How do you grip a protein surface where exposed hydrocarbon sits among acidic side chains? Burying the hydrocarbon is favorable, but taking water away from a neighboring carboxylate costs energy unless it finds a new partner. That is the problem at this mostly helical site on our target, the eukaryotic H/ACA ribonucleoprotein complex subunit 2. All the structures are computed, so every effect on binding is a prediction, not a measurement.

Here is the target: MQKVEAPRIKPSPIADAKLQTKILDLLRQALNYKQLKKGANEVLKNLDKGICELVILAADCDPIEIVANIPIKCEEKNVSYCFVSTQASLGRACGISRPVVAASIVQSEGSQLRTQIIEMKDLIDQLFI

And here is our starting minibinder, 73 residues long: NNLSLAEEFDAGIAELKAAGKSQAAIDAFIDWFFNDQVKMRALMEKNRERREKKLKKRVAEDLRRGGKSILLQ

Co-folded model of the target and the binder:
Amino acid sequence: MQKVEAPRIKPSPIADAKLQTKILDLLRQALNYKQLKKGANEVLKNLDKGICELVILAADCDPIEIVANIPIKCEEKNVSYCFVSTQASLGRACGISRPVVAASIVQSEGSQLRTQIIEMKDLIDQLFI
Amino acid sequence: NNLSLAEEFDAGIAELKAAGKSQAAIDAFIDWFFNDQVKMRALMEKNRERREKKLKKRVAEDLRRGGKSILLQ
């Protein structure tokens, strides 16, 4: 658990303000449908299980090493991901008062959010082009 | 925008030295760069083609339905 002076890890890609608003709104809806999971360890576990539809990270996570291995795992698993600007905003979208550094929307059979999730994955993936 | 791996490495080293970071911090950057950043770049290049194909298909589907695509805005 010893912290080493961090290498230069830069969060990328970061959603612009318009996309971030849409992302945070979708996360609030996912919470209502019990498809939202929060926390870096929970996201990693669900990526390993293969049930993540998309992953949202906080760009102001300090130290950034807490979430540093999530983007590469998302790339390995073909899961859409991006950063939003603050962990405070992400925490509020997750329905809690404390900051959240990582959250995911997980798959659910017959989800009422299916169309919205697919559209969001496309908007997020466009950031990589 | 699309710096070579060598340019990213040199820039990272230069920034750490300019900030007065310890040799241990520089060594950690070197290990991270060659163990993680190189692998990550290779994955992202492979996935770029997959993402482009998917997004072109989405645009074509949106236009076929007579609507505008959210990806063209």

Each candidate is built from, and compared with, the best so far, which I call the working design.

We begin with R50I+I70K. In the binder's third helix, R50 hydrogen-bonds to target N78, while loop residue I70 rests against target E119 and L123. Predicted affinity decreases sharply. I50 has no lasting partner, K70 forms a salt bridge with E119 but leaves L123, and the binder shifts. The new charge pair apparently cannot repay what is lost.

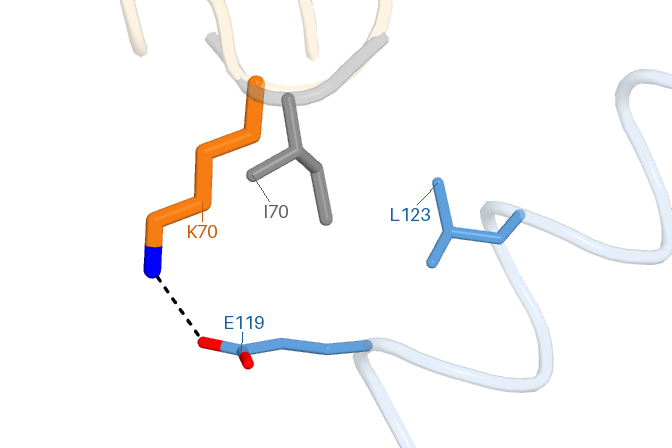
I70K beside target E119 and L123, with the old side chain gray, the new one orange and target residues blue. In every panel, a dashed line is a polar contact in that particular model; the text counts only contacts that most of the models share.

Next comes A6S, in the first helix, where the alanine has no regular contact with the target. The substitution is predicted to be harmless. Serine finds no partner either, which probably explains the indifference, and we leave it behind.

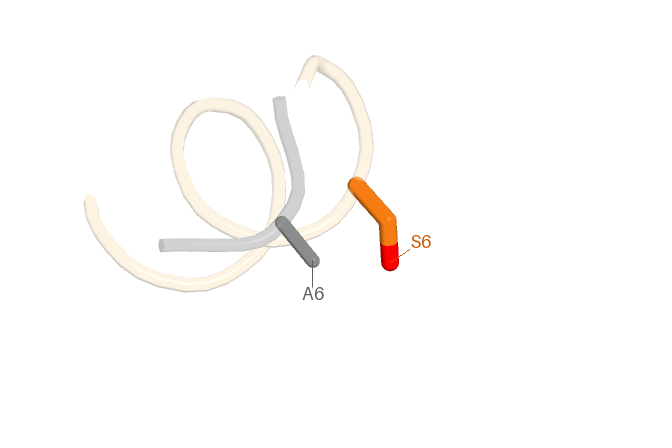
A6S, with no target residue near enough to draw.

Consider F34V+E52K. F34, in the second helix, makes no consistent contact, and E52, in the third, leans on target I129. Predicted affinity is about the same. V34 stays uninvolved and K52 still meets I129, suggesting that this contact uses the side chain's carbon stem, whatever the charge.

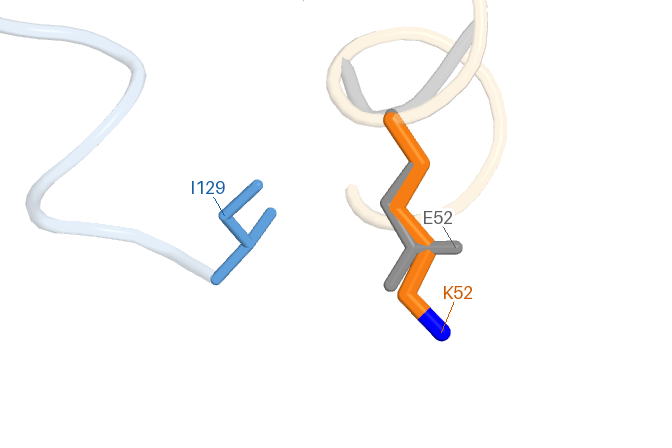
E52K next to target I129.

Now take M40Y+E52K. Along with the position facing I129, this changes third-helix M40, which nestles against target P71, I72 and E75. The candidate is predicted to bind more weakly. K52 keeps I129, but Y40 retains only I72, and the binder moves. Since E52K has been tolerated in another pairing, I suspect that the rigid ring fits less well than flexible methionine.

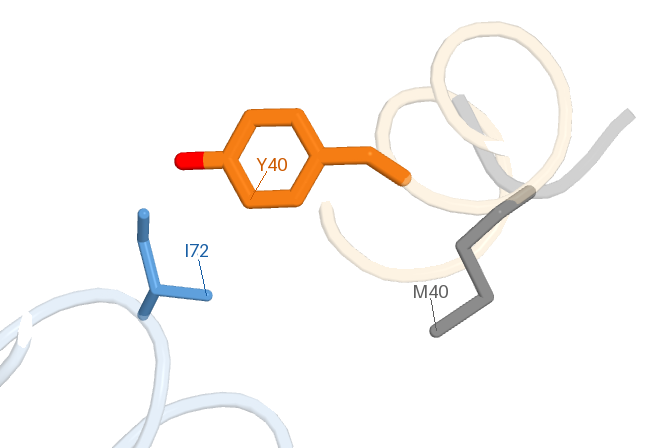
M40Y near target I72, with the old binder superimposed on the new pose.

What about A18R? This first-helix alanine has no stable partner on the target. Predicted affinity is essentially unchanged. The arginine has none either, so merely adding positive charge here seems to buy nothing.

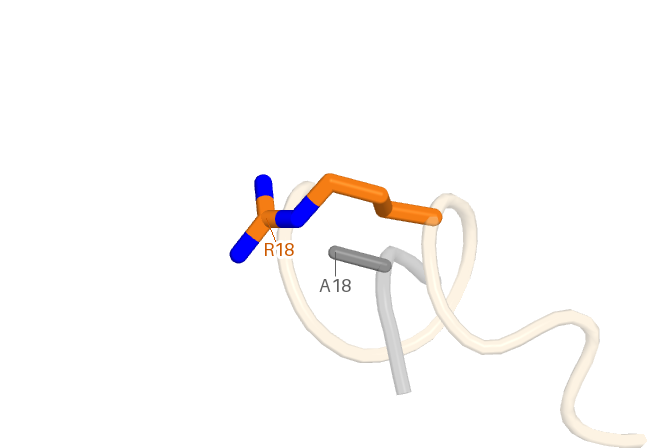
A18R, with the old binder superimposed on the new pose and no target residue close enough to show.

L16E+L43K changes an unengaged first-helix leucine and third-helix L43, which lies against target I72, E75 and E76. The pair is predicted to be harmful. E16 gains a salt bridge to target R8, but K43 touches only E75. The binder shifts, its K39 losing target I72 and E76 and its M44 losing target F128. Disturbed packing along the third helix plausibly outweighs the new bridge.

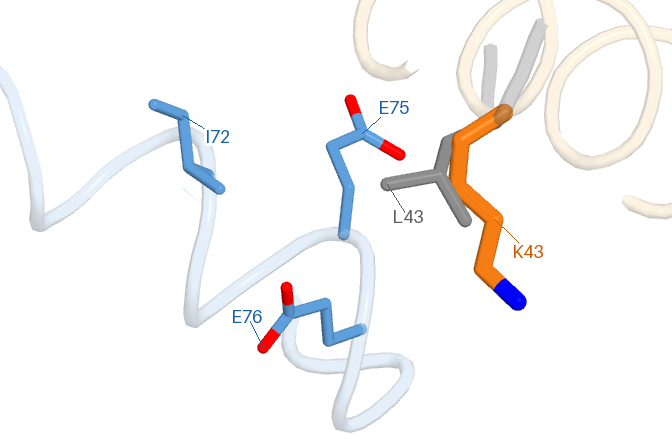
L43K with target I72, E75 and E76.

In A25E+K39E, second-helix A25 starts against target E5, and third-helix K39 touches target I72 and forms a salt bridge with target E76. Predicted affinity holds roughly level, so we keep neither substitution. E25 has no persistent contact, while E39 stays on I72, close to the like-charged E76. The contacts do not explain why this costs so little.

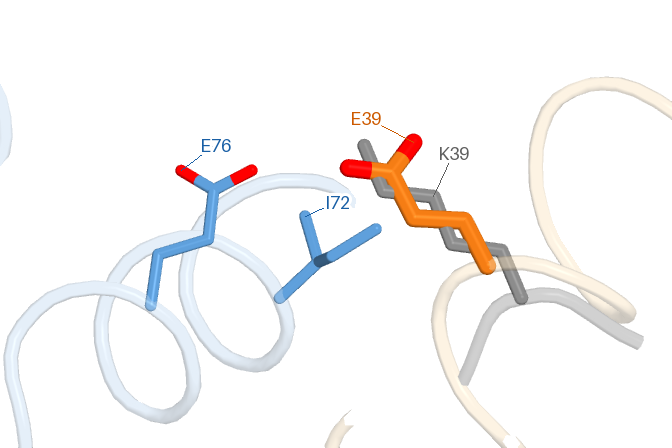
K39E with target I72 and E76.

R58W replaces a third-helix arginine that forms salt bridges with target E119 and D122. Predicted affinity decreases greatly. The binder can no longer be placed reliably, so I cannot give you new contacts. A reasonable inference is that these acids favor a cation over a bulky, neutral ring.

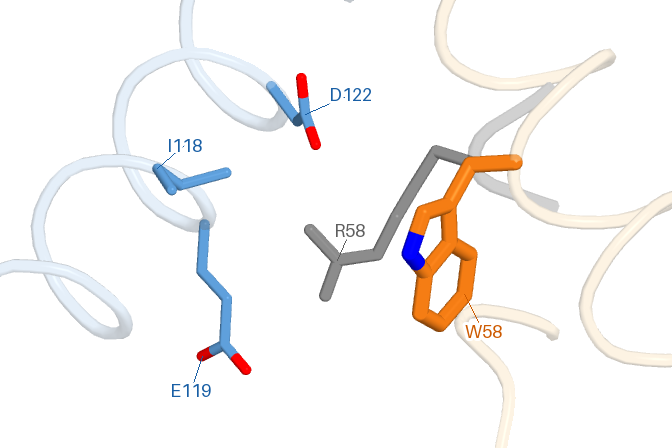
R58W, overlaid on the earlier design's pose, with target I118, E119 and D122.

A25E+E52K combines substitutions at the positions touching target E5 and I129. The predicted effect is neutral. This time E25 lies against target V4, and K52 keeps I129. Both positions appear permissive.

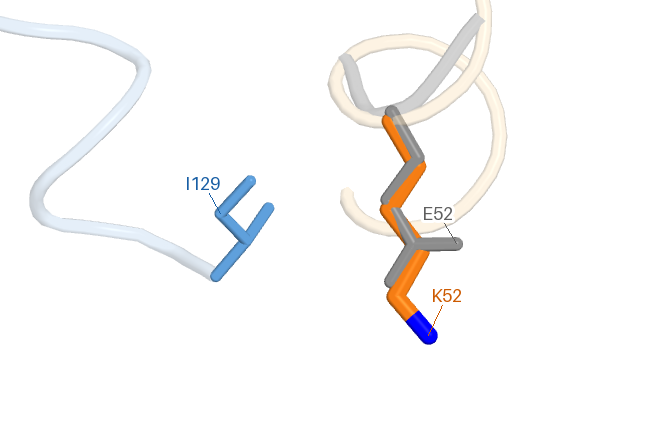
E52K alongside target I129.

Now L55V+L71K. Third-helix L55 sits among target D122, D125, Q126 and I129. Loop residue L71 contacts target D122, L123 and Q126, with a backbone hydrogen bond to Q126. This candidate is predicted to bind far more weakly, and its placement is uncertain. Shortening one leucine and putting a charge in place of the other probably undermines their shared patch, though we cannot divide the blame.

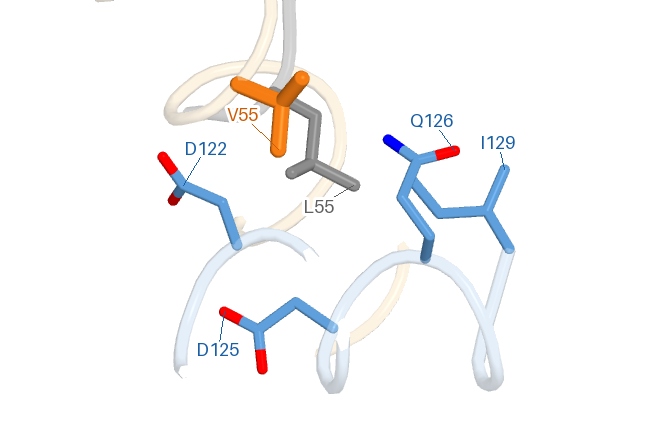
L55V among target D122, D125, Q126 and I129.

A6S+D36H changes the unengaged A6 together with second-helix D36, which only grazes target I72. Predicted affinity increases, and this becomes the working design. S6 still lacks a regular partner, but H36 settles against I72. A ring plausibly suits isoleucine better than a carboxylate does. Because A6S alone is neutral, the gain seems to need histidine, possibly with help from serine.

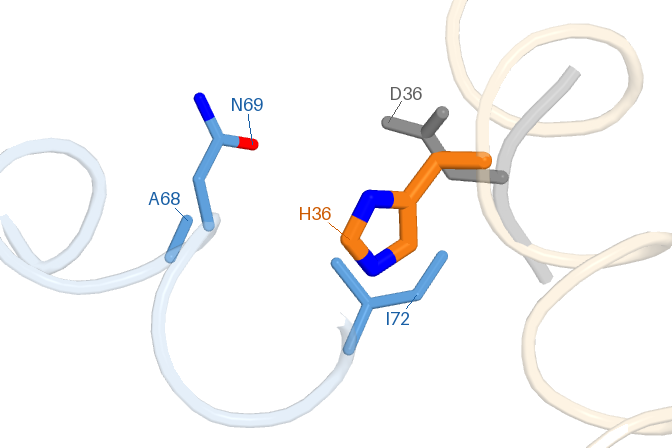
D36H with target A68, N69 and I72.

On that background we try A19K+E52K. First-helix A19 has no sustained contact, and E52 touches target I129. The pair is predicted to be harmless, without a gain worth keeping. K19 finds no partner and K52 preserves the packing, so the interface probably changes little.

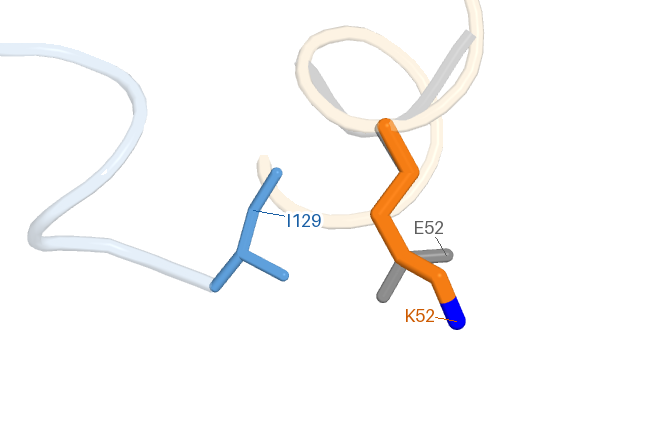
E52K and target I129.

R51W+L55N alters successive turns of the third helix. R51 has a salt bridge to target E75 and lies against target D125 and F128, while L55 occupies the patch running from target D122 to I129. Predicted affinity decreases steeply, and no dependable binding arrangement emerges. Losing the charge, adding a large ring or making position 55 polar could each be responsible.

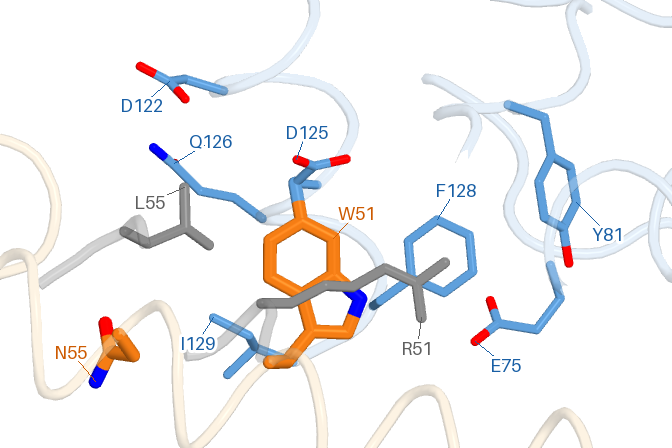
R51W+L55N with nearby target residues, including E75, D122, D125, F128 and I129.

Take K39E by itself. In the working design, K39 rests on target I72 and E76 and forms a salt bridge with E76. The candidate is predicted to bind much more tightly and becomes the working design.

E39 itself has no enduring contact. Instead, the binder repositions: its L5 and S6 make backbone hydrogen bonds to target E76, and S6 adds a further hydrogen bond there. Some contacts with target V4, E5 and R8 disappear. Removing the lysine may free E76 for the start of the first helix, where exposed backbone amides suit a carboxylate. Remember that K39E is neutral alongside A25E in the starting design. Its benefit therefore seems to depend on context, perhaps on having S6 or H36.

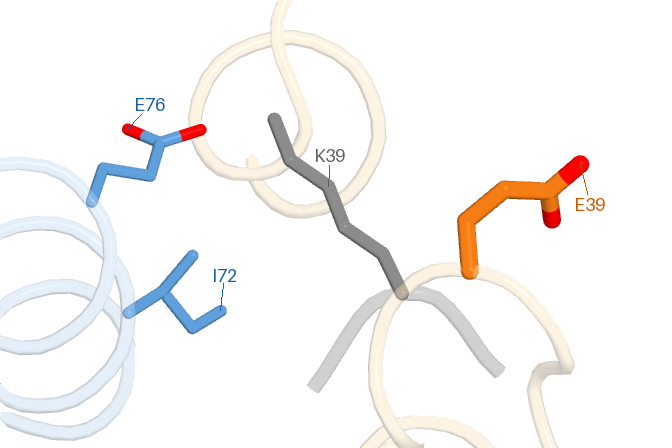
K39E beside target I72 and E76.

We turn to L5Y+L71P. L5 has its backbone bond to target E76, and L71 touches target D122 and L123 while its backbone bonds to target Q126. The combination is predicted to be harmful. Y5 keeps its bond and adds packing against E76, but P71 disengages, and neighboring I70 loses target E119 and L123. Proline, which restricts the backbone and lacks an amide hydrogen, is the likelier cause, although it is not tested alone.

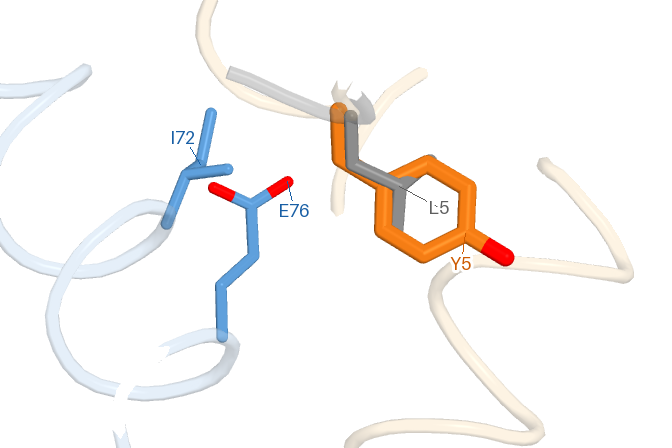
L5Y with target I72 and E76.

R50N+R51N shortens both arginines. R50 hydrogen-bonds to target N78, and R51 now bridges to target E75 and D125 and touches target F128. Predicted affinity stays about where it is, as does the working design. N50 disengages and N51 only brushes N78 and D125, but binder R48 picks up F128, perhaps compensating. This tolerance hints that I70K and L55N drive the earlier losses, though both the background and the replacements differ.

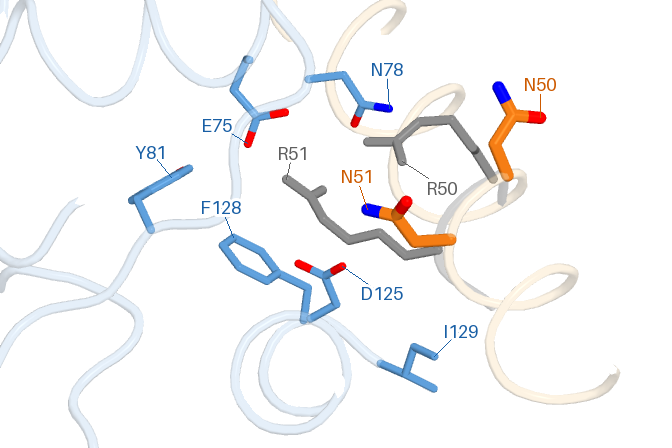
R50N+R51N with target residues including E75, N78, D125 and F128.

In L5K+F9W, both substitutions lie in the first helix. L5 bonds through its backbone to target E76, and F9 covers target A68, N69 and I72. This candidate is predicted to bind much more weakly. The binder shifts, W9 meets target P7 instead, binder positions 5 and 6 lose E76, and binder D10 loses its hydrogen bond to N69. The larger ring may not fit, or the lysine may unsettle the start of the helix.

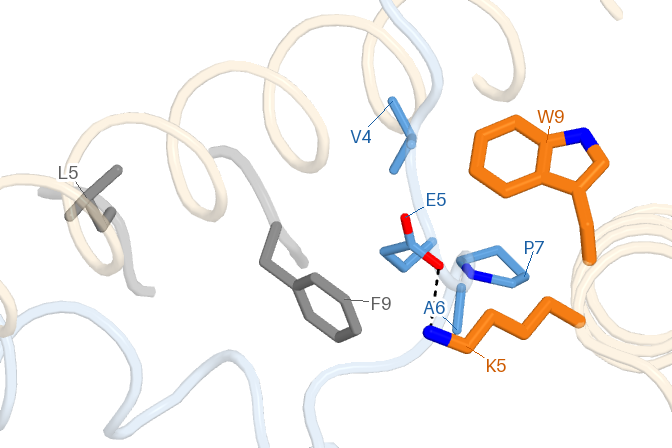
L5K+F9W near target V4, E5, A6 and P7, with the old binder superimposed on the new pose.

The best design overall is therefore A6S+D36H+K39E. It is predicted to bind far more tightly than the start, with a confidently modeled interface.

Its sequence is: NNLSLSEEFDAGIAELKAAGKSQAAIDAFIDWFFNHQVEMRALMEKNRERREKKLKKRVAEDLRRGGKSILLQ

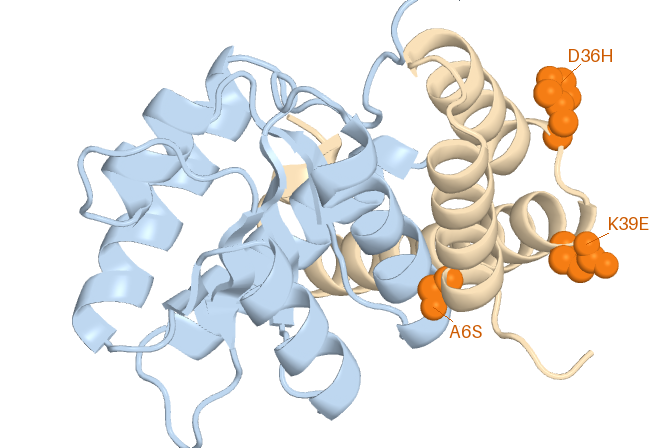
The final complex, with the target pale blue, the binder pale orange and the side chains that differ from the start as orange spheres.

So what does this target want? The predictions favor nonpolar cover for target I72, supplied by binder F9, F33, F34 and M40, with L43 nearby. They favor meeting target E76 with the backbone at binder positions 5 and 6 and a small hydrogen-bonding side chain at 6, in a design carrying H36 and E39, although neither of those ends up in steady contact. Along the target's C-terminal helix, they favor aliphatic side chains at binder positions 55, 70 and 71, bordered by the positive K54 and R58 for target D122 and D125.

Binder positions 18, 19, 25 and 52 tolerate the substitutions tried, as do 50 and 51 with asparagine in the final arrangement. The predictions argue against tryptophan at 58 and, with the caution due to paired substitutions, against larger rings at 9 and 40, lysine at 5, 43, 70 or 71, proline at 71, and a smaller or polar residue at 55. Above all, they discourage trading hydrophobic packing for an extra salt bridge.